Designing an antibody Fv against a DUF3237 protein

The target is a DUF3237 domain-containing protein from Terrabacteria group bacterium ANGP1. The site spans several strands and their adjoining loops, mixing charged side chains with small nonpolar surfaces.

Target sequence: MRLEPLCRLEMQYEPDAAWLRPYGDKEGAAFGYGRGTVEGPRLRGKGVWANHPRRREDGVWCPDCHGFITTDEGVKIIFTLQGYSIDEATPAVRRAIVAAIWFRAQDERYRWLNYHICVGEGEIDETTEMWWFNISAVVNETAVAPPKIAWAKAPWA

Starting Fv: VH: QVQLVESGGGVVQPGRSLRLSCAASGFTSSDKPAHWVRQTTGKGLEWVAIIKSDDDKKYYADSVKGRLTISRDNSKNTLYLQMNSLRVEDTALYYCARVARSTDKKKWNQIIWGQGTMVTVSS VL: DIQMTQSPSTLSASVGDRVTITCRASQSVKDYLAWYQQKPGKAPNLLIYKASYLQSGVPSRFSGSGSGTEFTLTISSLQPDDFATYYCQQTDSDYTFGQGTRVEIK

Modelled complex:
């Protein structure tokens, strides 16, 4: 397989978030939301998102983030992001993050996203509550001729 | 109004112990990272220790490792520095500093500092 | 430890002057650098975080630039309230401070 660079996603939490330590079970939980920016060769725009991660008993936070990007052309692209956020074993107040990202797009310019799992690596700075990812699409190189998918009209279109 | 007030400083002989406290008022976020920083005329500002959001995540400057211990009591909104085996070079003004959440939704978190508590280690 | 070296150590300036203070790291700290202002008898006050972001409430005459190992704090037009000592701090690892730059009235 090959990783094709897609974009850098930066996400800033709004300050009104909830963070819960373990209480009745052994997992913590949180809910936050915010805005984002997307810059890169294949995708550019602004985003909004909500994240409700869970904290495992071993201290790993697992993002469960949902949002959409409005591209510079005005196209809306929905995304889901899930992964692992692990405290860095340093004095810095940062966590290292790896994630899978799924995009959903209807516009012809971005429909190819519907057929790729994307992966990202990045970090969250716990002081500023900003997190970022460098995101790449996973390209299958085993196929001789990738299948063509007809863009049938949507049932409600 | 958010305030940090350090206490527990004093004059002690080398080898003795002190416990510094940093009481926070005007905010309730007990999970934010918190630091101790010290200052001398000769060396300026020197970072001493951090306790991260998880109380098990504590880090120290090499100069104090094994002798100073950072801790906190979230029920009292208080940060501590236990100082053992004090040396003359530990003489400094000790500040606590921590992230405080702004109530203004348009502003990010602030780093706030106390006024410091003086520790003098001399024979 | 990452050593942080400021220059100059002392700077004499007049109100209205453009002031530039440099901070060099012994190894890359990426853009994780903060600038603090401190007046006598007071705690340090954060001016700039992440090399170039202005802390809320800090006047726009303050700006920061740089990345990697070399960073600059600029005061575009020095005001009477700006006579103070300035410290850089790397925030990439163990929070090492520079030795300080004292800005004095000429």
């Amino acid at each position: 397989m090959r990783l094709e660079p897609l974009c850098r996603l930066e996400m800033q939490y709004e300050p009104d978030a909830a963070w819960l330590r373990p209480y009745g079970d052994k997992e913590g939980a949180a809910f936050g939301y915010g805005r984002g920016t997307v810059e890169g060769p294949r995708l550019r725009g602004k985003g909004v998102w909500a994240n409700h991660p869970r904290r495992r008993e071993d201290g790993v936070w697992c993002p469960d983030c949902h949002g959409f990007i409005t591209t510079d052309e005005g196209v809306k692209i929905i995304f889901t992001l899930q992964g692992y956020s692990i405290d860095e074993a340093t004095p810095a107040v940062r966590r290292a993050i790896v994630a899978a990202i799924w995009f959903r797009a209807q516009d012809e310019r971005y429909r190819w996203l519907n057929y790729h799992i994307c992966v990202g690596e990045g970090e969250i700075d716990e002081t500023t509550e900003m997190w970022w990812f460098n995101i790449s699409a996973v390209v299958n190189e085993t196929a001789v001729a990738p299948p063509k998918i007809a863009w049938a009209k949507a049932p409600w279109a | 109004q958010v305030q940090l007030v350090e206490s527990g400083g004093g004059v002690v002989q080398p080898g003795r112990s002190l416990r510094l406290s940093c009481a926070a008022s005007g905010f309730t976020s007990s999970d934010k990272p918190a630091h101790w920083v010290r200052q001398t005329t000769g060396k300026g500002l020197e970072w001493v220790a951090i306790i991260k959001s998880d109380d098990d995540k504590k880090y120290y400057a090499d100069s104090v490792k094994g002798r100073l211990t950072i801790s906190r009591d979230n029920s009292k909104n208080t940060l501590y520095l236990q100082m053992n085996s004090l040396r003359v070079e530990d003489t400094a003004l000790y500040y606590c500093a921590r992230v405080a959440r702004s109530t203004d939704k348009k502003k990010w978190n602030q780093i706030i500092w106390g006024q410091g508590t003086m520790v003098t280690v001399s024979s | 430890d990452i050593q942080m070296t400021q220059s100059p150590s002392t700077l004499s300036a007049s109100v209205g002057d453009r002031v530039t203070i440099t901070c060099r790291a012994s190894q890359s700290v990426k853009d994780y650098l903060a600038w603090y202002q401190q007046k006598p008898g007071k705690a340090p006050n954060l001016l700039i975080y992440k090399a170039s972001y202005l802390q809320s409430g800090v006047p726009s005459r303050f700006s920061g630039s740089g990345s990697g190992t070399e960073f600059t704090l600029t005061i575009s037009s020095l005001q009477p309230d700006d006579f103070a000592t300035y410290y850089c701090q790397q925030t990439d690892s163990d929070y090492t401070f520079g030795q300080g730059t004292r800005v004095e009235i000429k």

Binder residues are marked HC for heavy chain or LC for light chain, and unmarked residues are the target's. Numbering runs sequentially along each chain. The site includes Q12 to R21, D87 to R95 and E123 to W132. Every structure and binding outcome here is a computer prediction, not a measurement. Each candidate is built from the best design so far, the parent, and compared with it.

Q: What follows from S to L at LC position 93 with Y to I at LC position 95? The serine grazes P91 and A92. The tyrosine rests against both and hydrogen-bonds to the backbone of P91 and V93.

A: The candidate scores below the parent. The leucine brushes T90, and the isoleucine keeps only the P91 contact. Isoleucine has no hydroxyl, so the lost hydrogen bonds are a plausible cause.

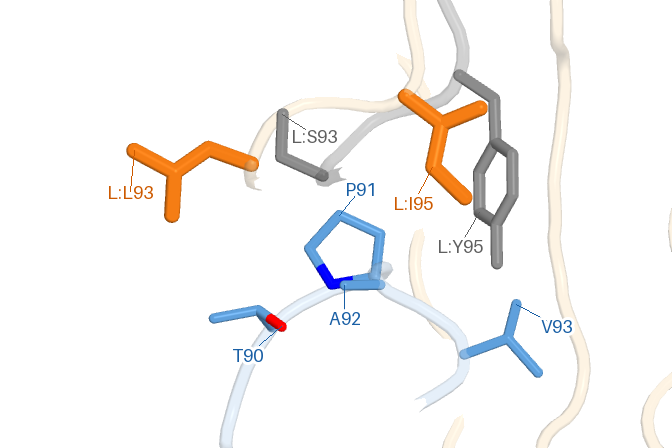
The edits at LC positions 93 and 95 beside T90 to V93, with old side chains gray, new ones orange and target residues blue. These views use one predicted model apiece and draw its polar contacts as dashes; some don't hold up in repeat predictions, and the text doesn't count them.

Q: How about I to L at HC position 50 with Y to T at HC position 59? The isoleucine touches P91, while the tyrosine covers A89 to P91 and hydrogen-bonds to the T90 backbone.

A: This pair scores below the parent. The binder shifts, the leucine meets V93, and the threonine hardly reaches A92. Both leave P91, which probably loosens the fit around its loop.

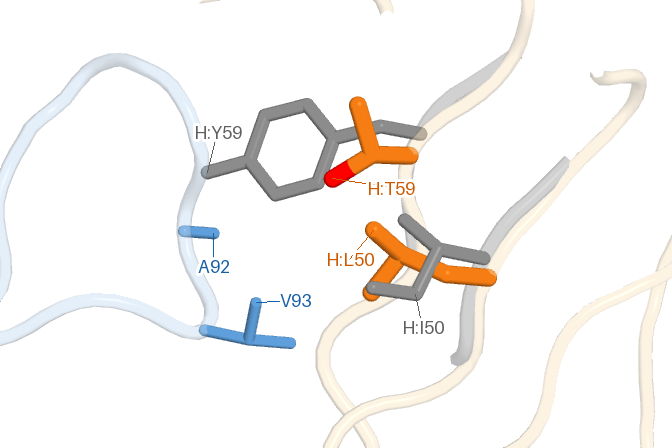
The edits at HC positions 50 and 59 near A92 and V93, with the parent overlaid on the new pose.

Q: Suppose we take D to W at HC position 31 and K to N at HC position 57. The aspartate forms a salt bridge with R21, and the lysine skims D87. What happens?

A: It scores about level with the parent, which stays. The tryptophan lies against W19 and R21, and the asparagine still skims D87. Aromatic packing may compensate for the lost charge pair.

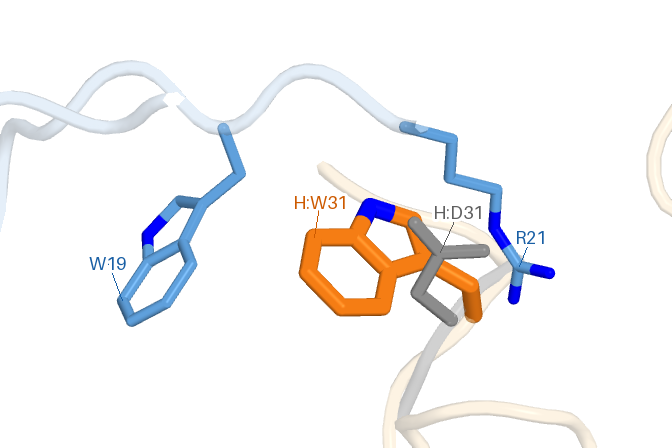
D to W at HC position 31, with W19 and R21.

Q: What about D to V at HC position 55 and Y to S at LC position 32? The aspartate only brushes R21. The tyrosine leans on R94 and hydrogen-bonds to E123.

A: The result scores below the parent. The valine has no lasting contact, and the serine scarcely meets R94. Serine keeps a hydroxyl but seems too short to do the tyrosine's work.

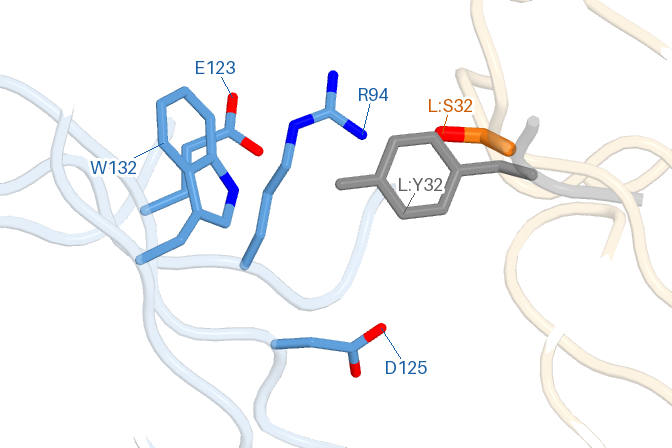
Y to S at LC position 32, with R94, E123, D125 and W132.

Q: How do I to F at HC position 50 and W to L at HC position 108 fare? The old residues sit against P91 and Q12, respectively.

A: They score far below the parent. The phenylalanine touches E126 instead of P91, and the leucine meets Q12 and M130. HC K52 and HC Y59 lose some contacts, suggesting that the added bulk disturbs the fit around the P91 loop.

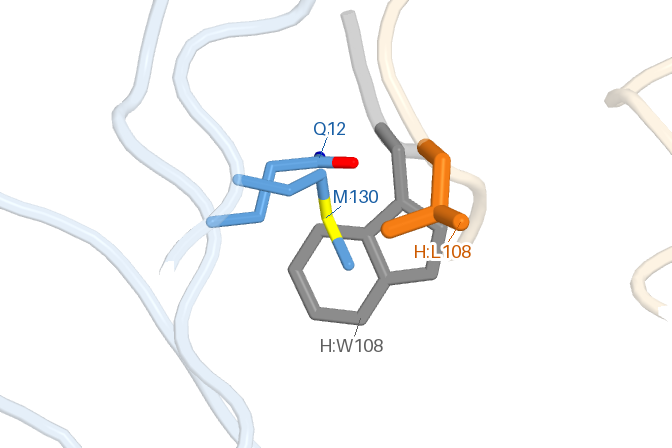
W to L at HC position 108 near Q12 and M130, with the parent overlaid on the new pose.

Q: Take D to E at HC position 31 and S to G at LC position 93. The aspartate pairs with R21, and the serine grazes P91 and A92. What would you expect?

A: The two designs score about alike, and the parent is kept. Glutamate preserves the salt bridge and also rests against R21, while glycine grazes the same residues. The chemistry apparently changes too little to matter.

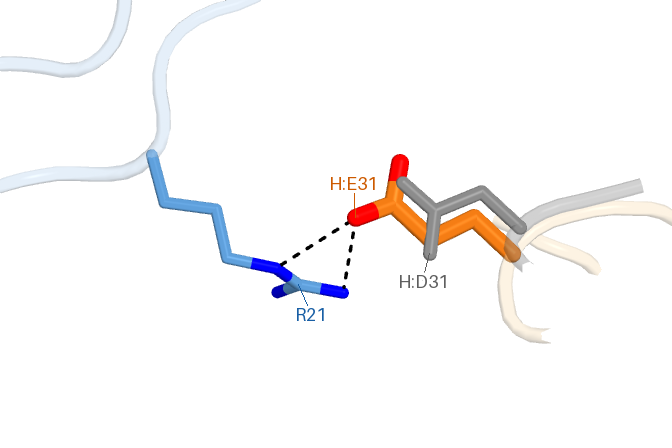
D to E at HC position 31, with R21.

Q: What comes of Y to D at HC position 59 and D to T at LC position 94? The tyrosine lies along A89 to P91, whereas the LC aspartate just reaches P91.

A: This candidate scores far below the parent. It cannot be placed reliably on the target, so its contacts are unknown. Trading a broad ring for a short acid may remove important support for the loop.

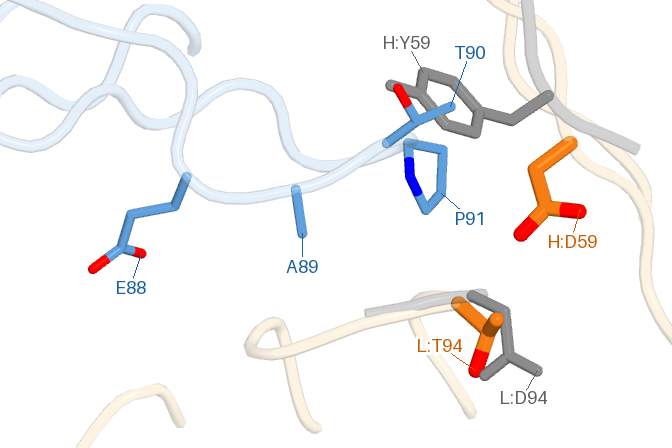
The edits at HC position 59 and LC position 94, with E88 to P91.

Q: And D to E at HC position 55 with W to R at HC position 108? The aspartate brushes R21, and the tryptophan lies against Q12.

A: It scores roughly even with the parent, and neither edit is kept. The glutamate finds no stable partner, the arginine skims Q12, Y13 and P15, and HC D54 loses its salt bridge to R55. The contacts do not explain why these losses are tolerated.

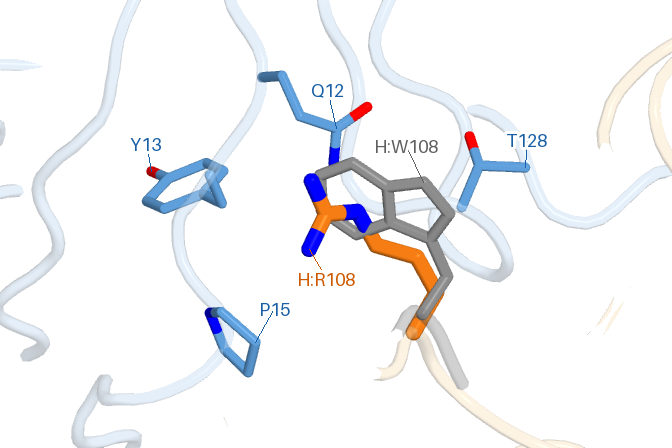
W to R at HC position 108, with Q12, Y13, P15 and T128.

Q: Consider Y to D at LC position 32 and Y to H at LC position 95. The first tyrosine engages R94 and E123, the second P91 to V93. Where does this land?

A: It scores far below the parent, with no trustworthy placement. An acid could pair with R94, but it may also repel E123, and histidine may lack the reach for the loop backbone.

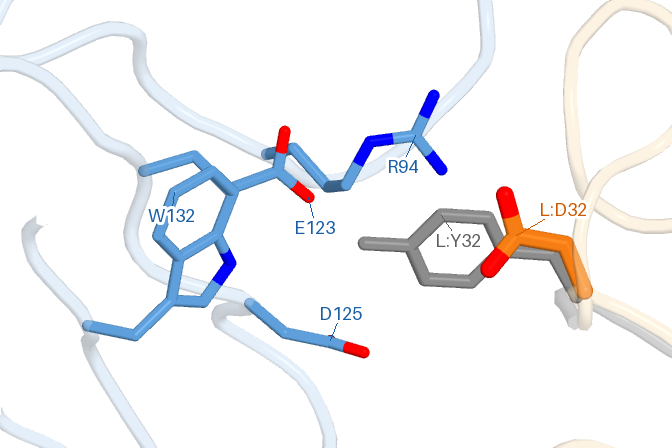
Y to D at LC position 32 near R94 and E123, with the candidate overlaid on the parent's pose.

Q: What of K to F at HC position 52 and D to F at LC position 92? The lysine pairs with D87, touches V93 and hydrogen-bonds to the backbone of E88, T90 and A92. The aspartate holds R94 by a salt bridge and a backbone hydrogen bond.

A: Together they score far below the parent. The binder moves, with HC F52 against V93 and E126, while LC F92 rests on R94 and keeps the backbone bond. A nonpolar ring cannot replace the lysine's polar network, which is the likeliest problem.

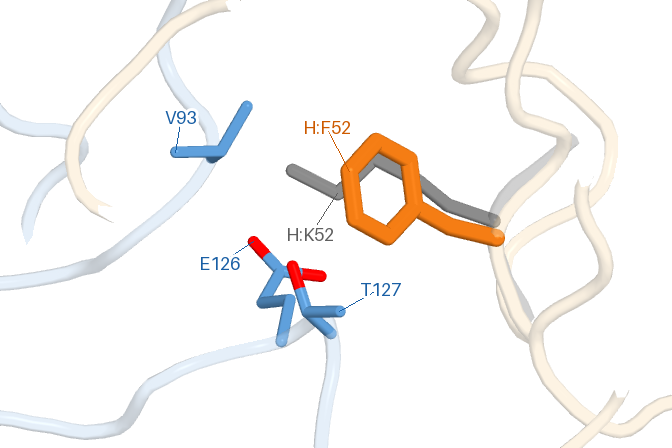
K to F at HC position 52 near V93, E126 and T127, with the parent overlaid on the new pose.

Q: How does W to R at HC position 108 fare alongside N to F at HC position 109? The tryptophan touches Q12, and the asparagine hydrogen-bonds to the T127 backbone.

A: This candidate scores above the parent and replaces it. The arginine lies against Q12 and hydrogen-bonds to the Y13 backbone, while the phenylalanine covers T127 and T128. The earlier pair containing this arginine changed little, so ring packing on the threonines may be the difference, though the edits could cooperate.

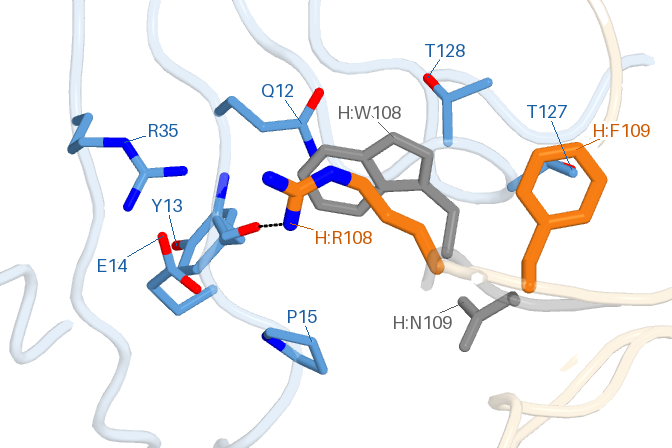
The edits at HC positions 108 and 109, with Q12 to P15, T127 and T128.

Q: What happens with I to W at HC position 50 and R to L at HC position 101? The isoleucine touches P91. The arginine pairs with E129 and hydrogen-bonds to the P15 backbone.

A: The pair scores far below the parent. The tryptophan contacts P91 to V93, but HC W47 loses P91 and HC K52 loses its bonds to T90 and A92. The leucine merely rests on P15. Crowding and lost polar contacts may both contribute.

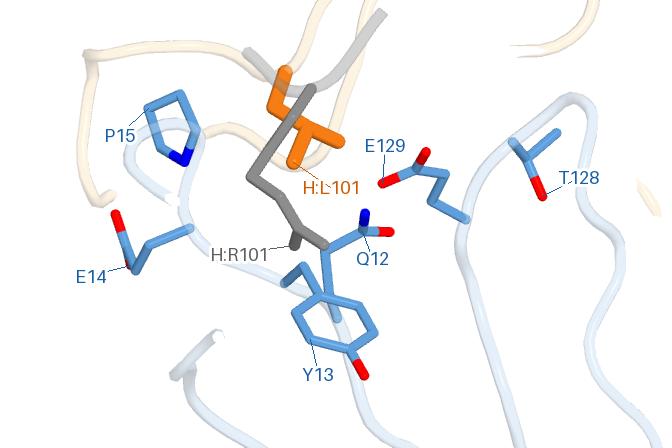
R to L at HC position 101 near P15 and E129, with the parent overlaid on the new pose.

Q: Try K to L at HC position 57 and D to S at LC position 92. In this parent, the old residues form salt bridges with D87 and R94, respectively. What is the effect?

A: The candidate scores about the same as the parent, which remains. Both bridges go, but the serine keeps the backbone hydrogen bond with R94. These particular charge pairs appear dispensable.

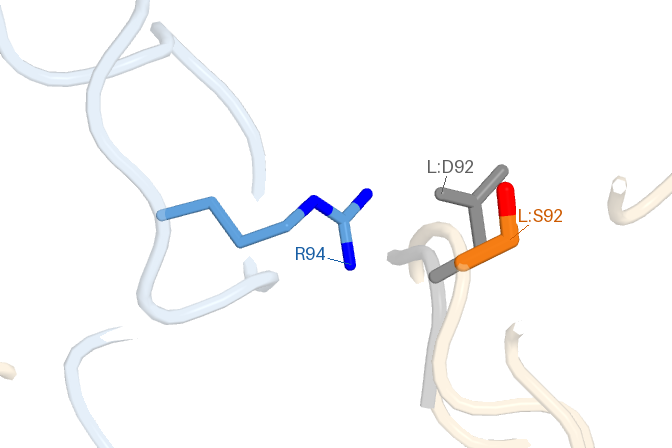
D to S at LC position 92, with R94.

Q: What about R to Y at HC position 101 and K to P at HC position 105? The arginine engages P15 and E129, while the lysine has no lasting contact.

A: It scores above the parent, and both edits carry forward. The tyrosine lies against E129 and hydrogen-bonds to the backbone of E126 and T127, and the proline brushes P15. Tyrosine may suit this loop, and proline may stiffen CDR-H3, but their shares cannot be separated.

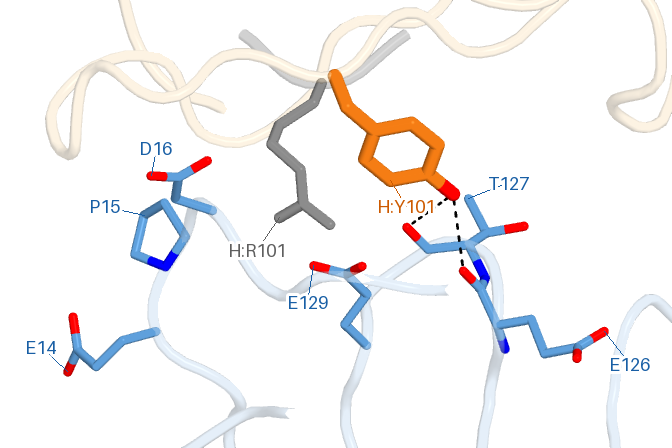
R to Y at HC position 101, with P15, E126, T127 and E129.

Q: Where do I to L at HC position 50 and R to N at HC position 108 lead? The isoleucine meets P91, and the arginine engages Q12 and the Y13 backbone.

A: The result scores far below the parent. The leucine touches P91 and V93, but HC W47 loses P91 and HC Y59 loses A89. The shorter asparagine gives up the Y13 bond. Disturbing both patches probably explains the drop.

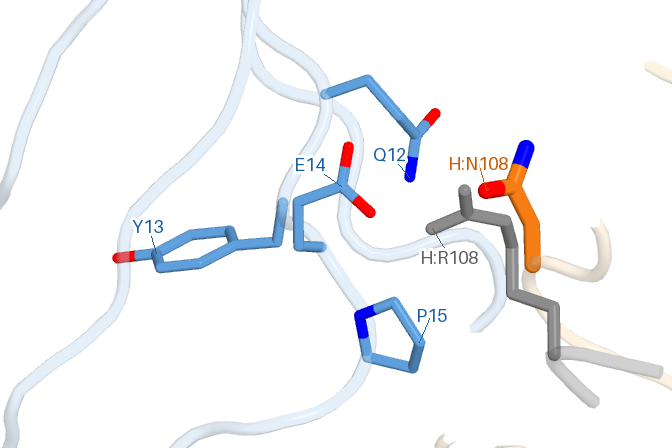
R to N at HC position 108, with Q12 to P15.

Q: What if Y to T at HC position 59 joins S to L at LC position 93? The tyrosine spans A89 to P91, and the serine grazes P91 and A92.

A: This combination scores far below the parent. The threonine touches P91 and bonds to its backbone, and the leucine's backbone bonds to that of A92. Yet HC W47 and HC I50 both lose P91, so the new bonds seem a poor exchange for the original packing.

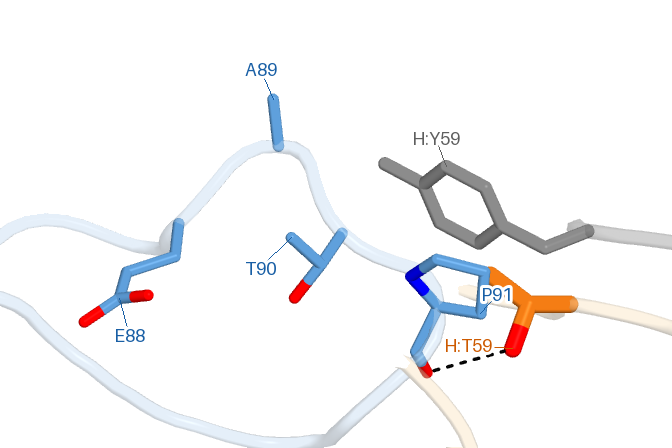
Y to T at HC position 59, with E88 to P91.

Q: How about S to D at HC position 30 and K to R at LC position 30? The serine has no stable target contact. The lysine pairs with E123 and sits near the similarly charged R94.

A: The candidate scores above the parent and takes its place. The aspartate finds no partner, and the arginine repeats the lysine's interactions, so the contacts leave this gain unexplained.

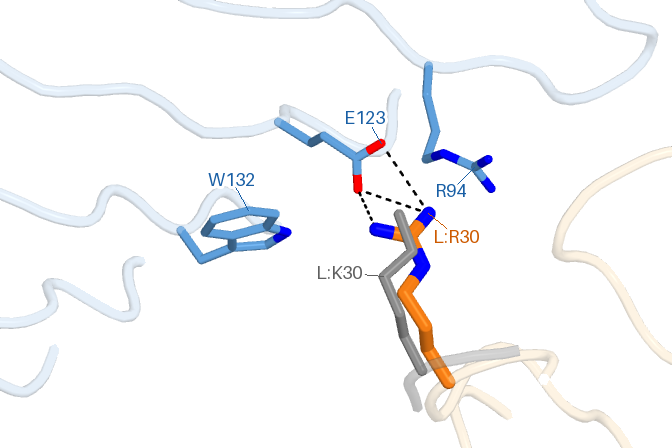
K to R at LC position 30, with R94, E123 and W132.

That candidate is the best overall and scores far above the start, with a confidently predicted interface. It carries HC D30, HC Y101, HC P105, HC R108, HC F109 and LC R30.

Final Fv: VH: QVQLVESGGGVVQPGRSLRLSCAASGFTSDDKPAHWVRQTTGKGLEWVAIIKSDDDKKYYADSVKGRLTISRDNSKNTLYLQMNSLRVEDTALYYCARVAYSTDPKKRFQIIWGQGTMVTVSS VL: DIQMTQSPSTLSASVGDRVTITCRASQSVRDYLAWYQQKPGKAPNLLIYKASYLQSGVPSRFSGSGSGTEFTLTISSLQPDDFATYYCQQTDSDYTFGQGTRVEIK

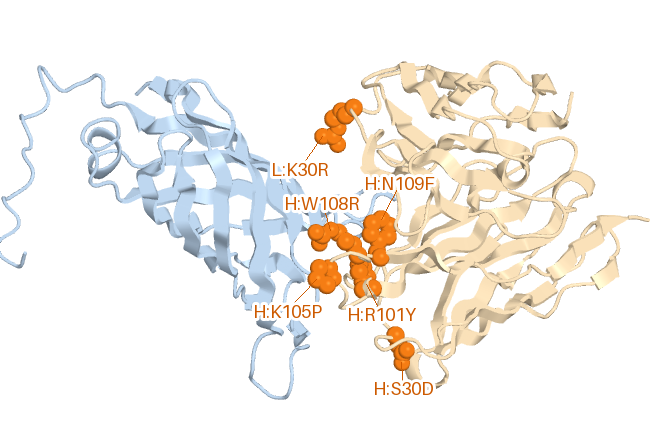
The final complex, with the target pale blue, the binder pale orange and side chains that differ from the start as orange spheres.

The predictions favor preserving the fit around D87 to R94. That means lysine at HC position 52 for D87 and the loop backbone, isoleucine at HC position 50 with HC W47 against P91, and tyrosines at HC position 59 and LC positions 32 and 95, combining packing with hydrogen bonds. In CDR-H3 they favor HC Y101 and HC F109 as rings against E126 to E129, HC P105 beside P15, and the long HC R108 reaching the Y13 backbone. They also favor HC D30 together with LC R30.

HC positions 31 and 57 and LC position 92 appear more forgiving. Since all edits come in pairs, these assignments are inferences. The predictions argue against shrinking the three tyrosines, making HC position 52 nonpolar, or putting leucine or an aromatic ring at HC position 50.